# Interface edits in a minibinder against a DUF2383 protein

A tryptophan on a helix, with leucines, alanines and a second tryptophan nearby, marked the binding site on the target, a DUF2383 domain-containing protein from Methylococcaceae. Every structure and binding effect described here was computed rather than measured.

Target sequence: MLNINKIEKLLKNEMAAAETYHQALEKFEEEAQGSEISSLQPIYEEHTEAVSELQEKIQQLGGMPPSGSGLWGSWSEALMGGAKLIGKDAMLNALLAGEKSGLDDYQDAAEDPDVPLEVSDLIKSKFMNSQQENIRVLNRLLQS

Starting 77-residue minibinder: NDDAAEDAAADAAAEGDVVELSDLRAGLERIRVVVTEARKAVRRGSLTREKIRKVIRIIRKMIRLQPRDYRRWREAQ

Predicted complex (target, then binder):
């Protein structure tokens, strides 16, 4: 039995993350924060790549990948909108919370026997490692 | 956007209850992050009255999204 719903949840998480990083990058560009931009741009690109990879896996499994983050898209816009008003550290902490929550969801999916091994292997070998590195980058930016 | 929320509720009608609870917890934790950072900025005096009002309005929107979208999700089950 395949747990495609859990993979769809991971996809929605990655879509919301990509939207949130895009908004943060727009704000940092407006403020000419070059160090933050150079650190966060690759992370944004990783999240957009993860979206494509998860969409492909859902399609290969015979599912219909959602076309957008829906509820979480609206929620992500509100969250980062608030963080932007507060300042740089609020934006970075909002991104950090998202990465930690996403890592927890990836850990849960990797331990689920109903998630296909091909997807579980991709989670363990690529996605979790990326999110752990992203957490390190965000913590470093928060120290500066 | 009420229309986006209704479309998301329809798309999520087949999802299980456990997924809904974890989404609610994740959303509430993120609200807590924004509130915490806002309180720090207020203590530092780094927010104007206008920005404080806007942040409060946004927090209220985030809270409203949780109960309204959850109920619509449940009703679409």
């Amino acid at each position: 039995m395949l747990n495609i719903n859990k993979i769809e949840k991971l996809l929605k998480n990655e879509m919301a993350a990509a939207e949130t990083y895009h908004q943060a990058l727009e704000k940092f560009e407006e403020e000419a924060q070059g160090s933050e931009i150079s650190s966060l741009q690759p992370i944004y690109e990783e999240h957009t790549e993860a979206v494509s990879e998860l969409q492909e896996k859902i399609q290969q499994l015979g599912g219909m990948p959602p076309s957008g983050s829906g509820l979480w898209g609206s929620w992500s816009e509100a969250l980062m909108g608030g963080a932007k008003l507060i300042g740089k550290d609020a934006m970075l902490n909002a991104l950090l919370a998202g990465e930690k929550s996403g890592l927890d969801d990836y850990q849960d999916a990797a331990e689920d026997p109903d998630v296909p091994l091909e997807v579980s292997d991709l989670i363990k070998s690529k996605f979790m490692n990326s999110q752990q590195e992203n957490i390190r980058v965000l913590n470093r930016l928060l120290q500066s | 956007n009420d229309d986006a929320a209704e479309d998301a509720a329809a798309d999520a009608a087949a999802e299980g209850d456990v997924v809904e609870l974890s989404d609610l917890r994740a959303g509430l934790e993120r609200i807590r992050v924004v509130v915490t950072e806002a309180r720090k900025a207020v203590r530092r005096g780094s927010l104007t009255r206008e920005k404080i009002r806007k942040v409060i309005r946004i927090i209220r929107k985030m809270i409203r999204l949780q109960p309204r979208d959850y109920r619509r999700w449940r009703e679409a089950q």

Target residues are labelled as such, and all others belong to the binder. Each variant was built on the current lead, initially the starting design.

## V to F at position 33, V to I at 55, M to I at 62

V33 in helix 2 touched target N93. In helix 3, V55 met target L85 and I86, and M62 met target W75, A78 and L79. The edits were predicted to be severely damaging. No reliable pose emerged, leaving the cause unresolved.

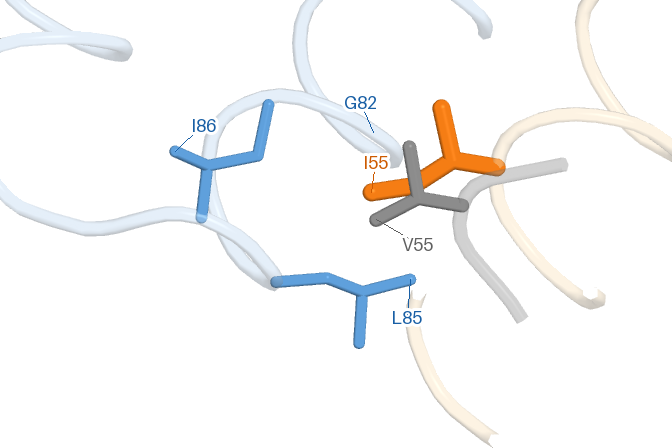
V to I at position 55 (old side chain gray, new orange), with target G82, L85 and I86 in blue. The close-ups each come from a single predicted structure, whose polar contacts are dashed; the text follows the consensus of the predictions, so the two can differ.

## R to K at position 30, I to M at 31, V to E at 33, L to F at 65

R30, I31 and L65 surrounded target W75, while V33 touched target N93. This variant was a poorer predicted binder. Its placement was uncertain, perhaps because several contacts around the tryptophan changed together.

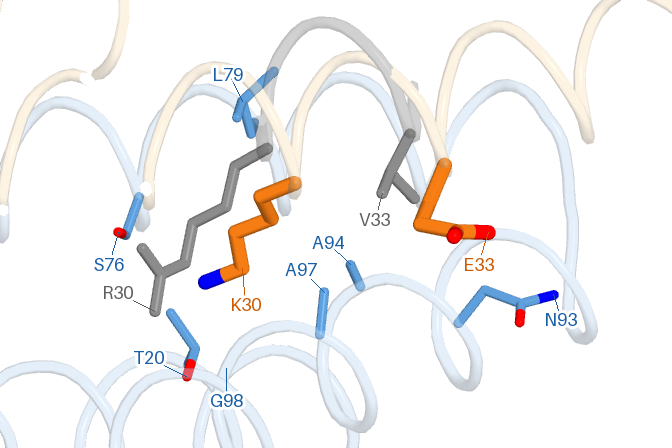
R to K at position 30 and V to E at 33, with target S76, L79, N93 and A97.

## A to L at position 4, V to Y at 55, L to W at 65

A4 in helix 1 had no stable contact, V55 met target L85 and I86, and L65 met target S74 and W75. The modelled interface deteriorated sharply and lost any dependable pose. The aromatic rings may have been too bulky.

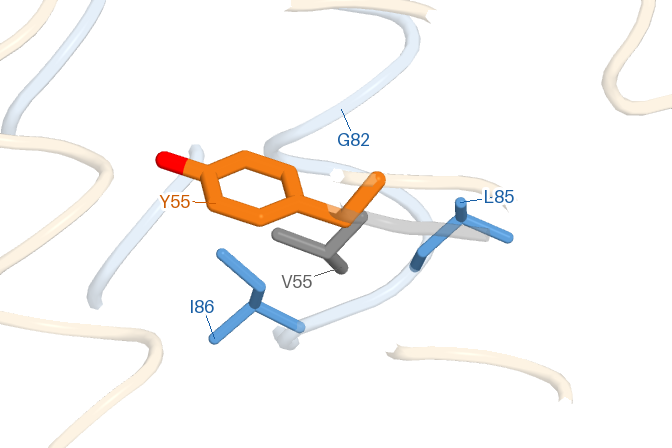
V to Y at position 55, with target G82, L85 and I86.

## G to I at position 27, V to N at 33, A to F at 38, V to M at 55

G27 grazed target W72 and W75, V33 touched target N93, and A38 and V55 lay by target I86. The combination was predicted to be strongly deleterious. No convincing complex formed, possibly through crowding by three enlarged side chains.

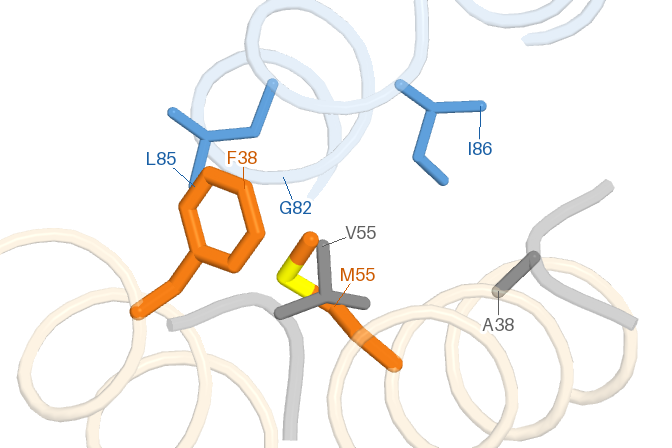
V to M at position 55 and A to F at 38, with target G82, L85 and I86.

## M to L at position 62

M62 rested against target W75, A78 and L79. The modelled interface improved greatly, and this variant became the current lead. L62 kept those partners and added a backbone hydrogen bond to target W75, while R30 gained a hydrogen bond to target S76. The less flexible leucine may have seated the helices better in this background.

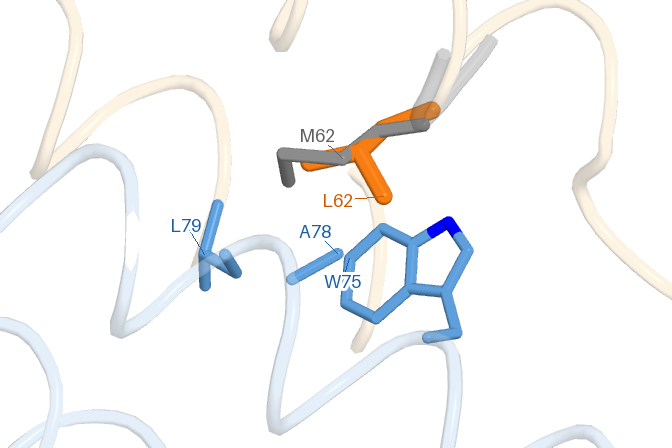
M to L at position 62, with target W75, A78 and L79.

## E to W at position 15, V to W at 34, A to Y at 38, A to W at 41

Loop residue E15 had no lasting contact in the current lead. V34 met target L79, and A38 and A41 lay by target I86. The variant was a far poorer predicted binder. It found no reliable pose, suggesting that helix 2 could not accommodate so many rings.

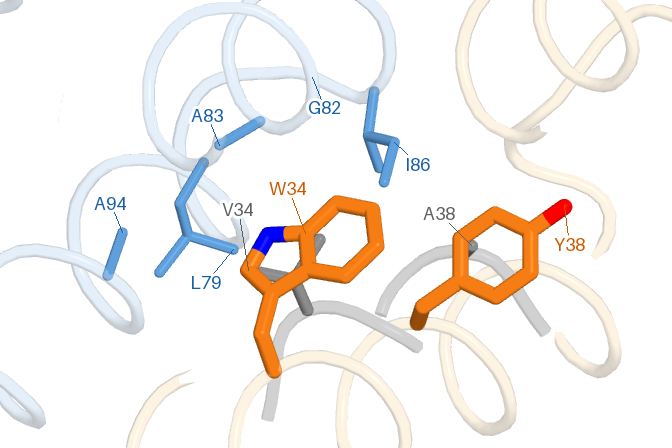
V to W at position 34 and A to Y at 38, with target L79, G82, A83 and I86.

## K to R at position 61

K61 in helix 3 made no persistent target contact. The edit was predicted to be neutral and was not retained. Arginine preserved the charge and likewise found no partner.

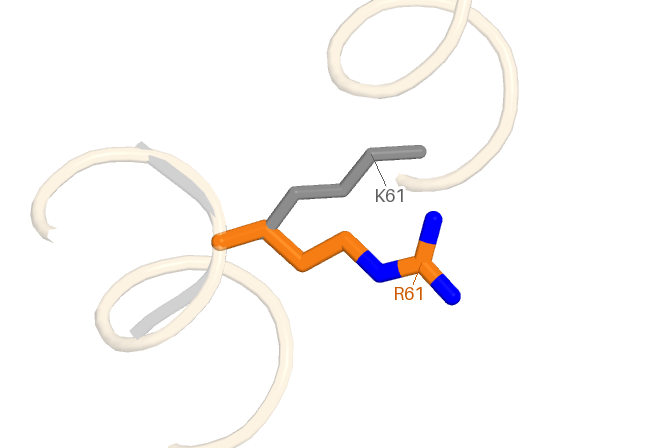
K to R at position 61, with no target residue near enough to draw.

## V to F at position 34

V34 leaned on target L79. Phenylalanine was predicted to be tolerated, leaving the current lead unchanged. The ring reached target G82, A83 and I86, but R30 lost target L79, possibly offsetting the gain.

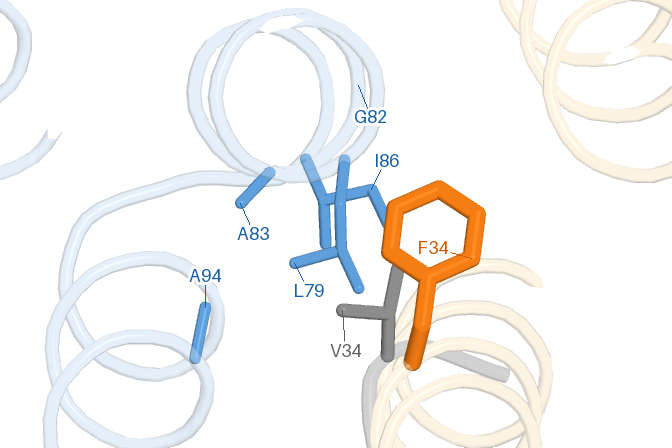
V to F at position 34, with target L79, G82, A83 and I86.

## A to V at position 12, R to M at 30, E to K at 37

A12 brushed target L71. R30 lay across target W72, W75 and L79 and hydrogen-bonded to target S76, as E37 did to target N93. The edits were predicted to be highly damaging. No trustworthy pose remained, perhaps because both polar anchors of helix 2 were replaced.

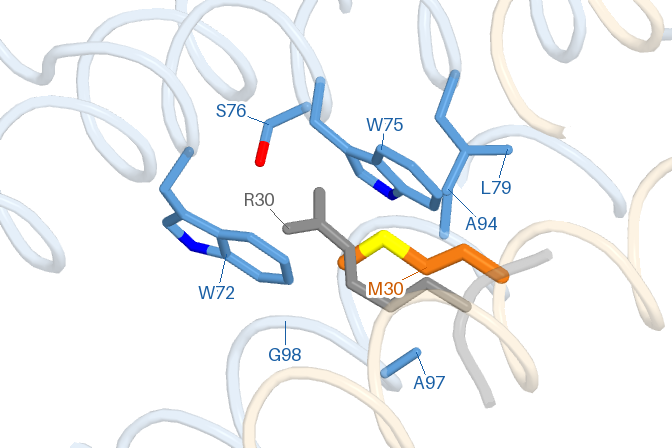
R to M at position 30, with target W72, W75, S76 and L79.

## K to E at position 54

K54 in helix 3 touched target L85. The charge reversal was predicted to be neutral and was not adopted. E54 kept the contact, which probably relied on the aliphatic stem common to both residues.

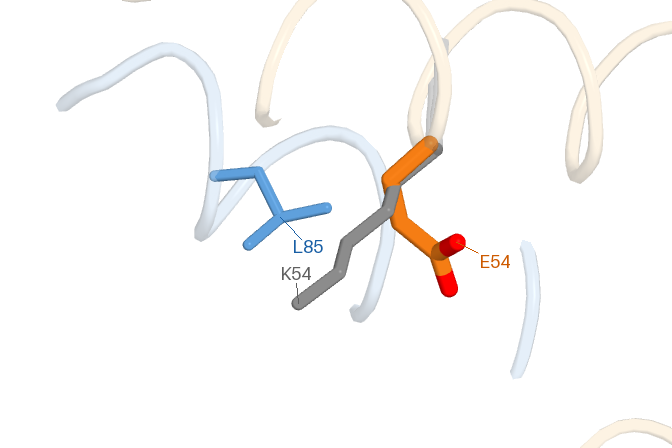
K to E at position 54, with target L85.

## V to F at position 34, R to V at 39, K to Q at 51, K to E at 54

V34 met target L79, R39 had no stable partner, and K51 and K54 lay by target L85. The combination was predicted to be advantageous and became the current lead. F34 covered target G82, A83 and I86, whereas the other edited positions gained no contacts. Since F34 and E54 had each been neutral alone, the benefit may have come from V39, Q51 or a joint effect.

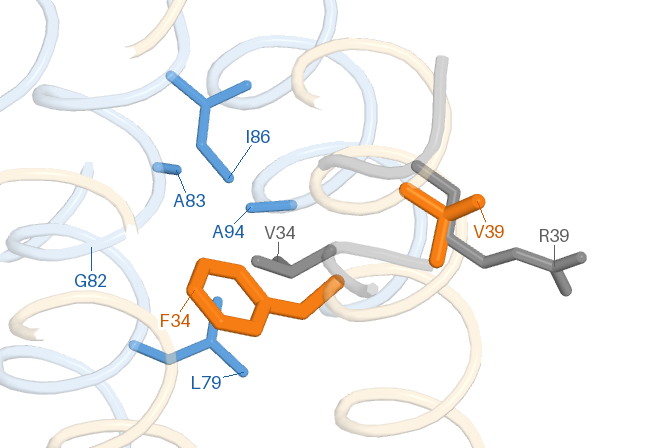
V to F at position 34 and R to V at 39, with target L79, G82, A83 and I86.

## E to A at position 15, K to R at 61, L to M at 62

E15 lacked a steady partner, K61 grazed target A78, and L62 engaged target W75 and L79. The modelled interface deteriorated greatly. R61 settled against target A78, but M62 lacked the backbone hydrogen bond to target W75. A15 only brushed target K12, so removing an acid near that lysine may also have contributed.

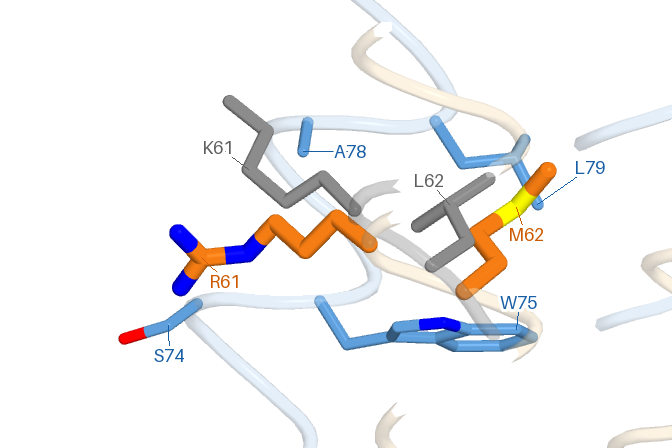
L to M at position 62 and K to R at 61, with target S74, W75, A78 and L79.

## A to M at position 9, A to V at 38, Q to V at 51

A9 had no regular contact, while A38 and Q51 skimmed target I86 and L85, respectively. The edits were predicted to be tolerated but were not kept. M9 reached target L71 and V38 met target I86, which V55 lost, suggesting that packing was partly just redistributed.

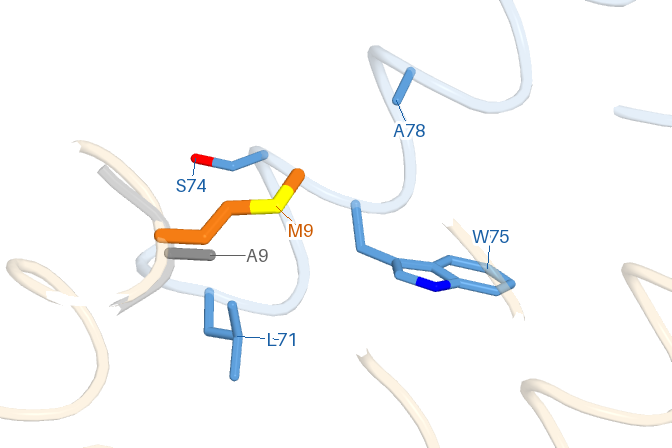
A to M at position 9, with target L71, S74, W75 and A78.

## L to I at position 62

L62 sat against target W75 and L79. Its isomer gave a poorer predicted binder. I62 retained both partners without the backbone hydrogen bond, and R30 lost target W72 and W75. Branching next to the backbone probably suited this helical position less well.

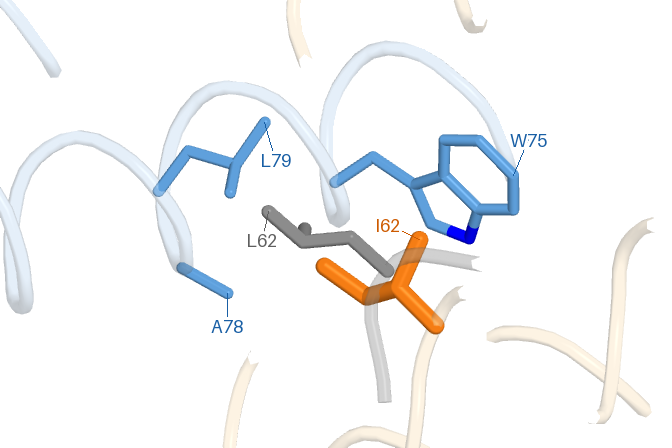
L to I at position 62, with target W75, A78 and L79.

## D to I at position 23, R to S at 30, F to W at 34, L to V at 65

D23 formed a salt bridge with target K9, R30 and L65 flanked target W75, and F34 covered target G82, A83 and I86. The set was predicted to be severely deleterious. No pose was dependable, plausibly because the salt bridge was removed and the residues around the tryptophan were shortened.

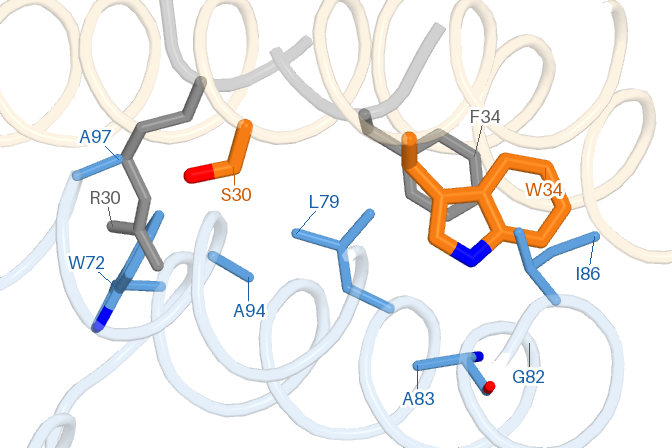
F to W at position 34 and R to S at 30, with target W72, L79, G82, A83 and I86.

## E to N at position 37, I to H at 58, L to M at 65

E37 engaged target A90 and N93, I58 skimmed target A78, G82 and L85, and L65 met target W75. This was a much poorer predicted binder. Yet N37 and M65 kept those partners, and H58 hydrogen-bonded to the backbone of target A78 and G82. The contacts did not explain the decline.

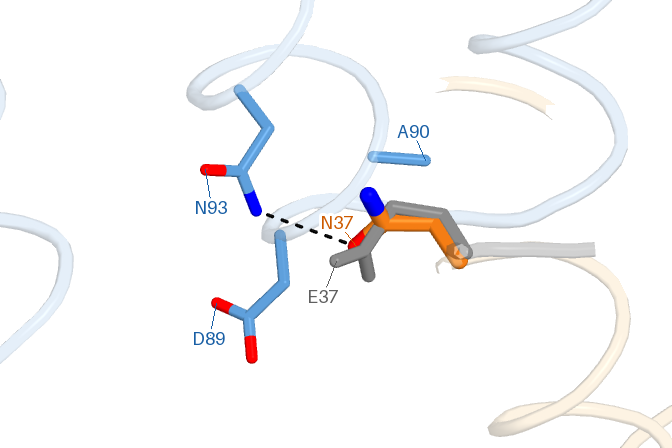
E to N at position 37, with target D89, A90 and N93.

## K to R at position 61, L to M at 62, P to E at 67

K61 grazed target A78, L62 engaged target W75 and L79, and P67 had no stable contact. The edits were predicted to be beneficial, and the variant became the current lead. R61 formed a salt bridge with target E77, M62 kept the packing without the backbone hydrogen bond, and E67 found no partner.

The same edits at 61 and 62 had fared badly alongside A15, pointing to E67, the retained E15, or both. Replacing proline may have regularized helix 3.

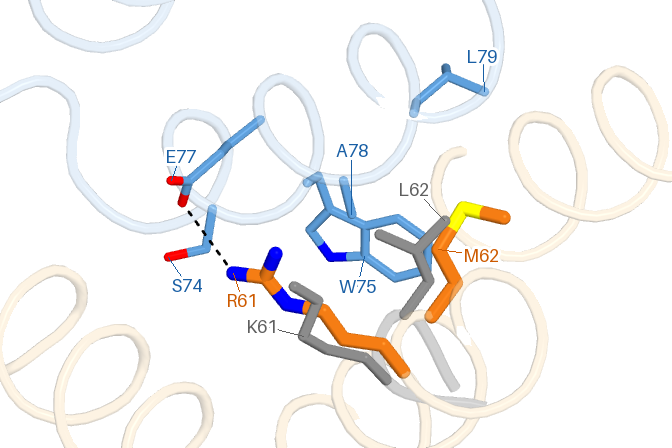
L to M at position 62 and K to R at 61, with target W75, E77, A78 and L79.

## A to E at position 10, E to V at 20, D to I at 23, R to I at 61

A10 brushed target S74. Salt bridges joined E20 to target K6 and K9, D23 to target K9, and R61 to target E77. The modelled interface deteriorated steeply. I23 reached target L71, but all those bridges vanished, as did one between D17 and target K12. Lost charge pairing was the likely cost.

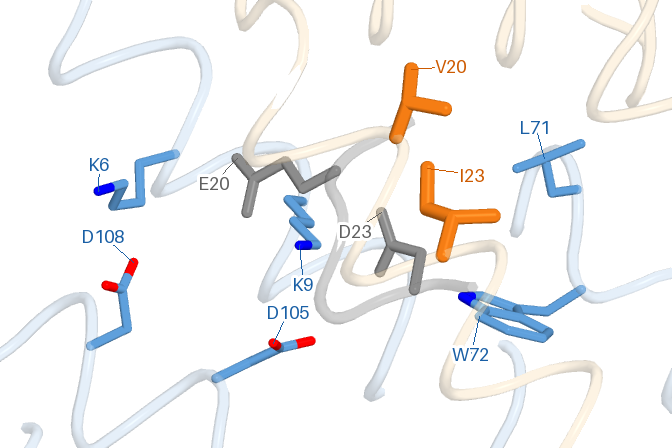
D to I at position 23 and E to V at 20, with target K6, K9, L71, W72, D105 and D108.

## A to E at position 14, R to Y at 30, V to M at 55, L to F at 65

A14 touched target L71, V55 grazed target I86, and R30 and L65 flanked target W75, with R30 hydrogen-bonded to target S101. The variant was a poorer predicted binder. E14 hydrogen-bonded to target S74, Y30 and M55 packed more widely, and F65 kept its partners. Losing the bond to target S101 and the R61 salt bridge may have outweighed these gains.

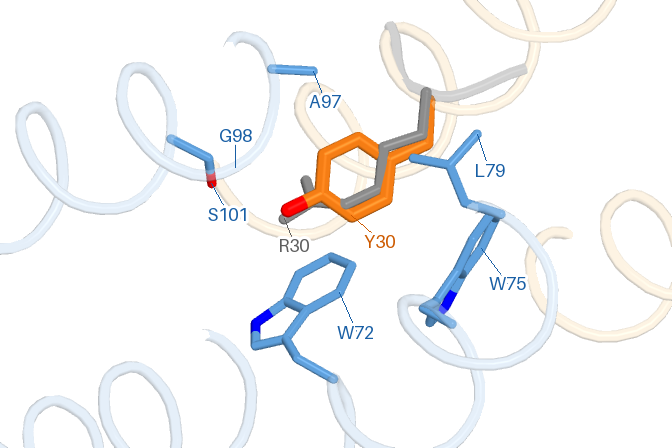
R to Y at position 30, with target W72, W75, L79, A97, G98 and S101.

## The resulting design and the target's preferences

The best design carried F34, V39, Q51, E54, R61 and E67, with position 62 back at methionine. It was a far better predicted binder than the start, with a confidently modelled interface.

Final sequence: NDDAAEDAAADAAAEGDVVELSDLRAGLERIRVFVTEAVKAVRRGSLTREQIREVIRIIRRMIRLQERDYRRWREAQ

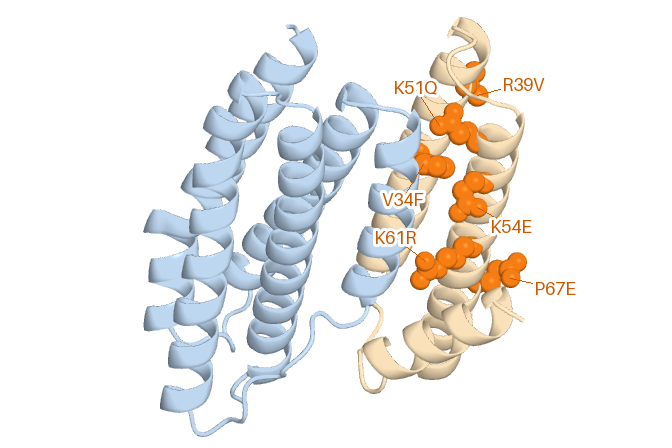
The final complex, with the target pale blue, the binder pale orange and side chains differing from the start as orange spheres.

The predictions favored enclosing target W75 with R30, I31, L65 and leucine or methionine at 62, depending on background. Arginine at 30 offered both a long stem for packing and a hydrogen-bonding tip. Phenylalanine at 34 fitted over target G82 and I86, beside E37 bonded to target N93. Around this core, the models favored complementary charges: acids at 17, 20 and 23 facing target K6, K9 and K12, and arginine at 61 facing target E77.

They disfavored isoleucine at 62. On the weaker evidence of combined edits, they also disfavored removing the salt bridges, replacing R30 or E37, and placing tryptophan at 34 or aromatic rings at 38, 55 or 65.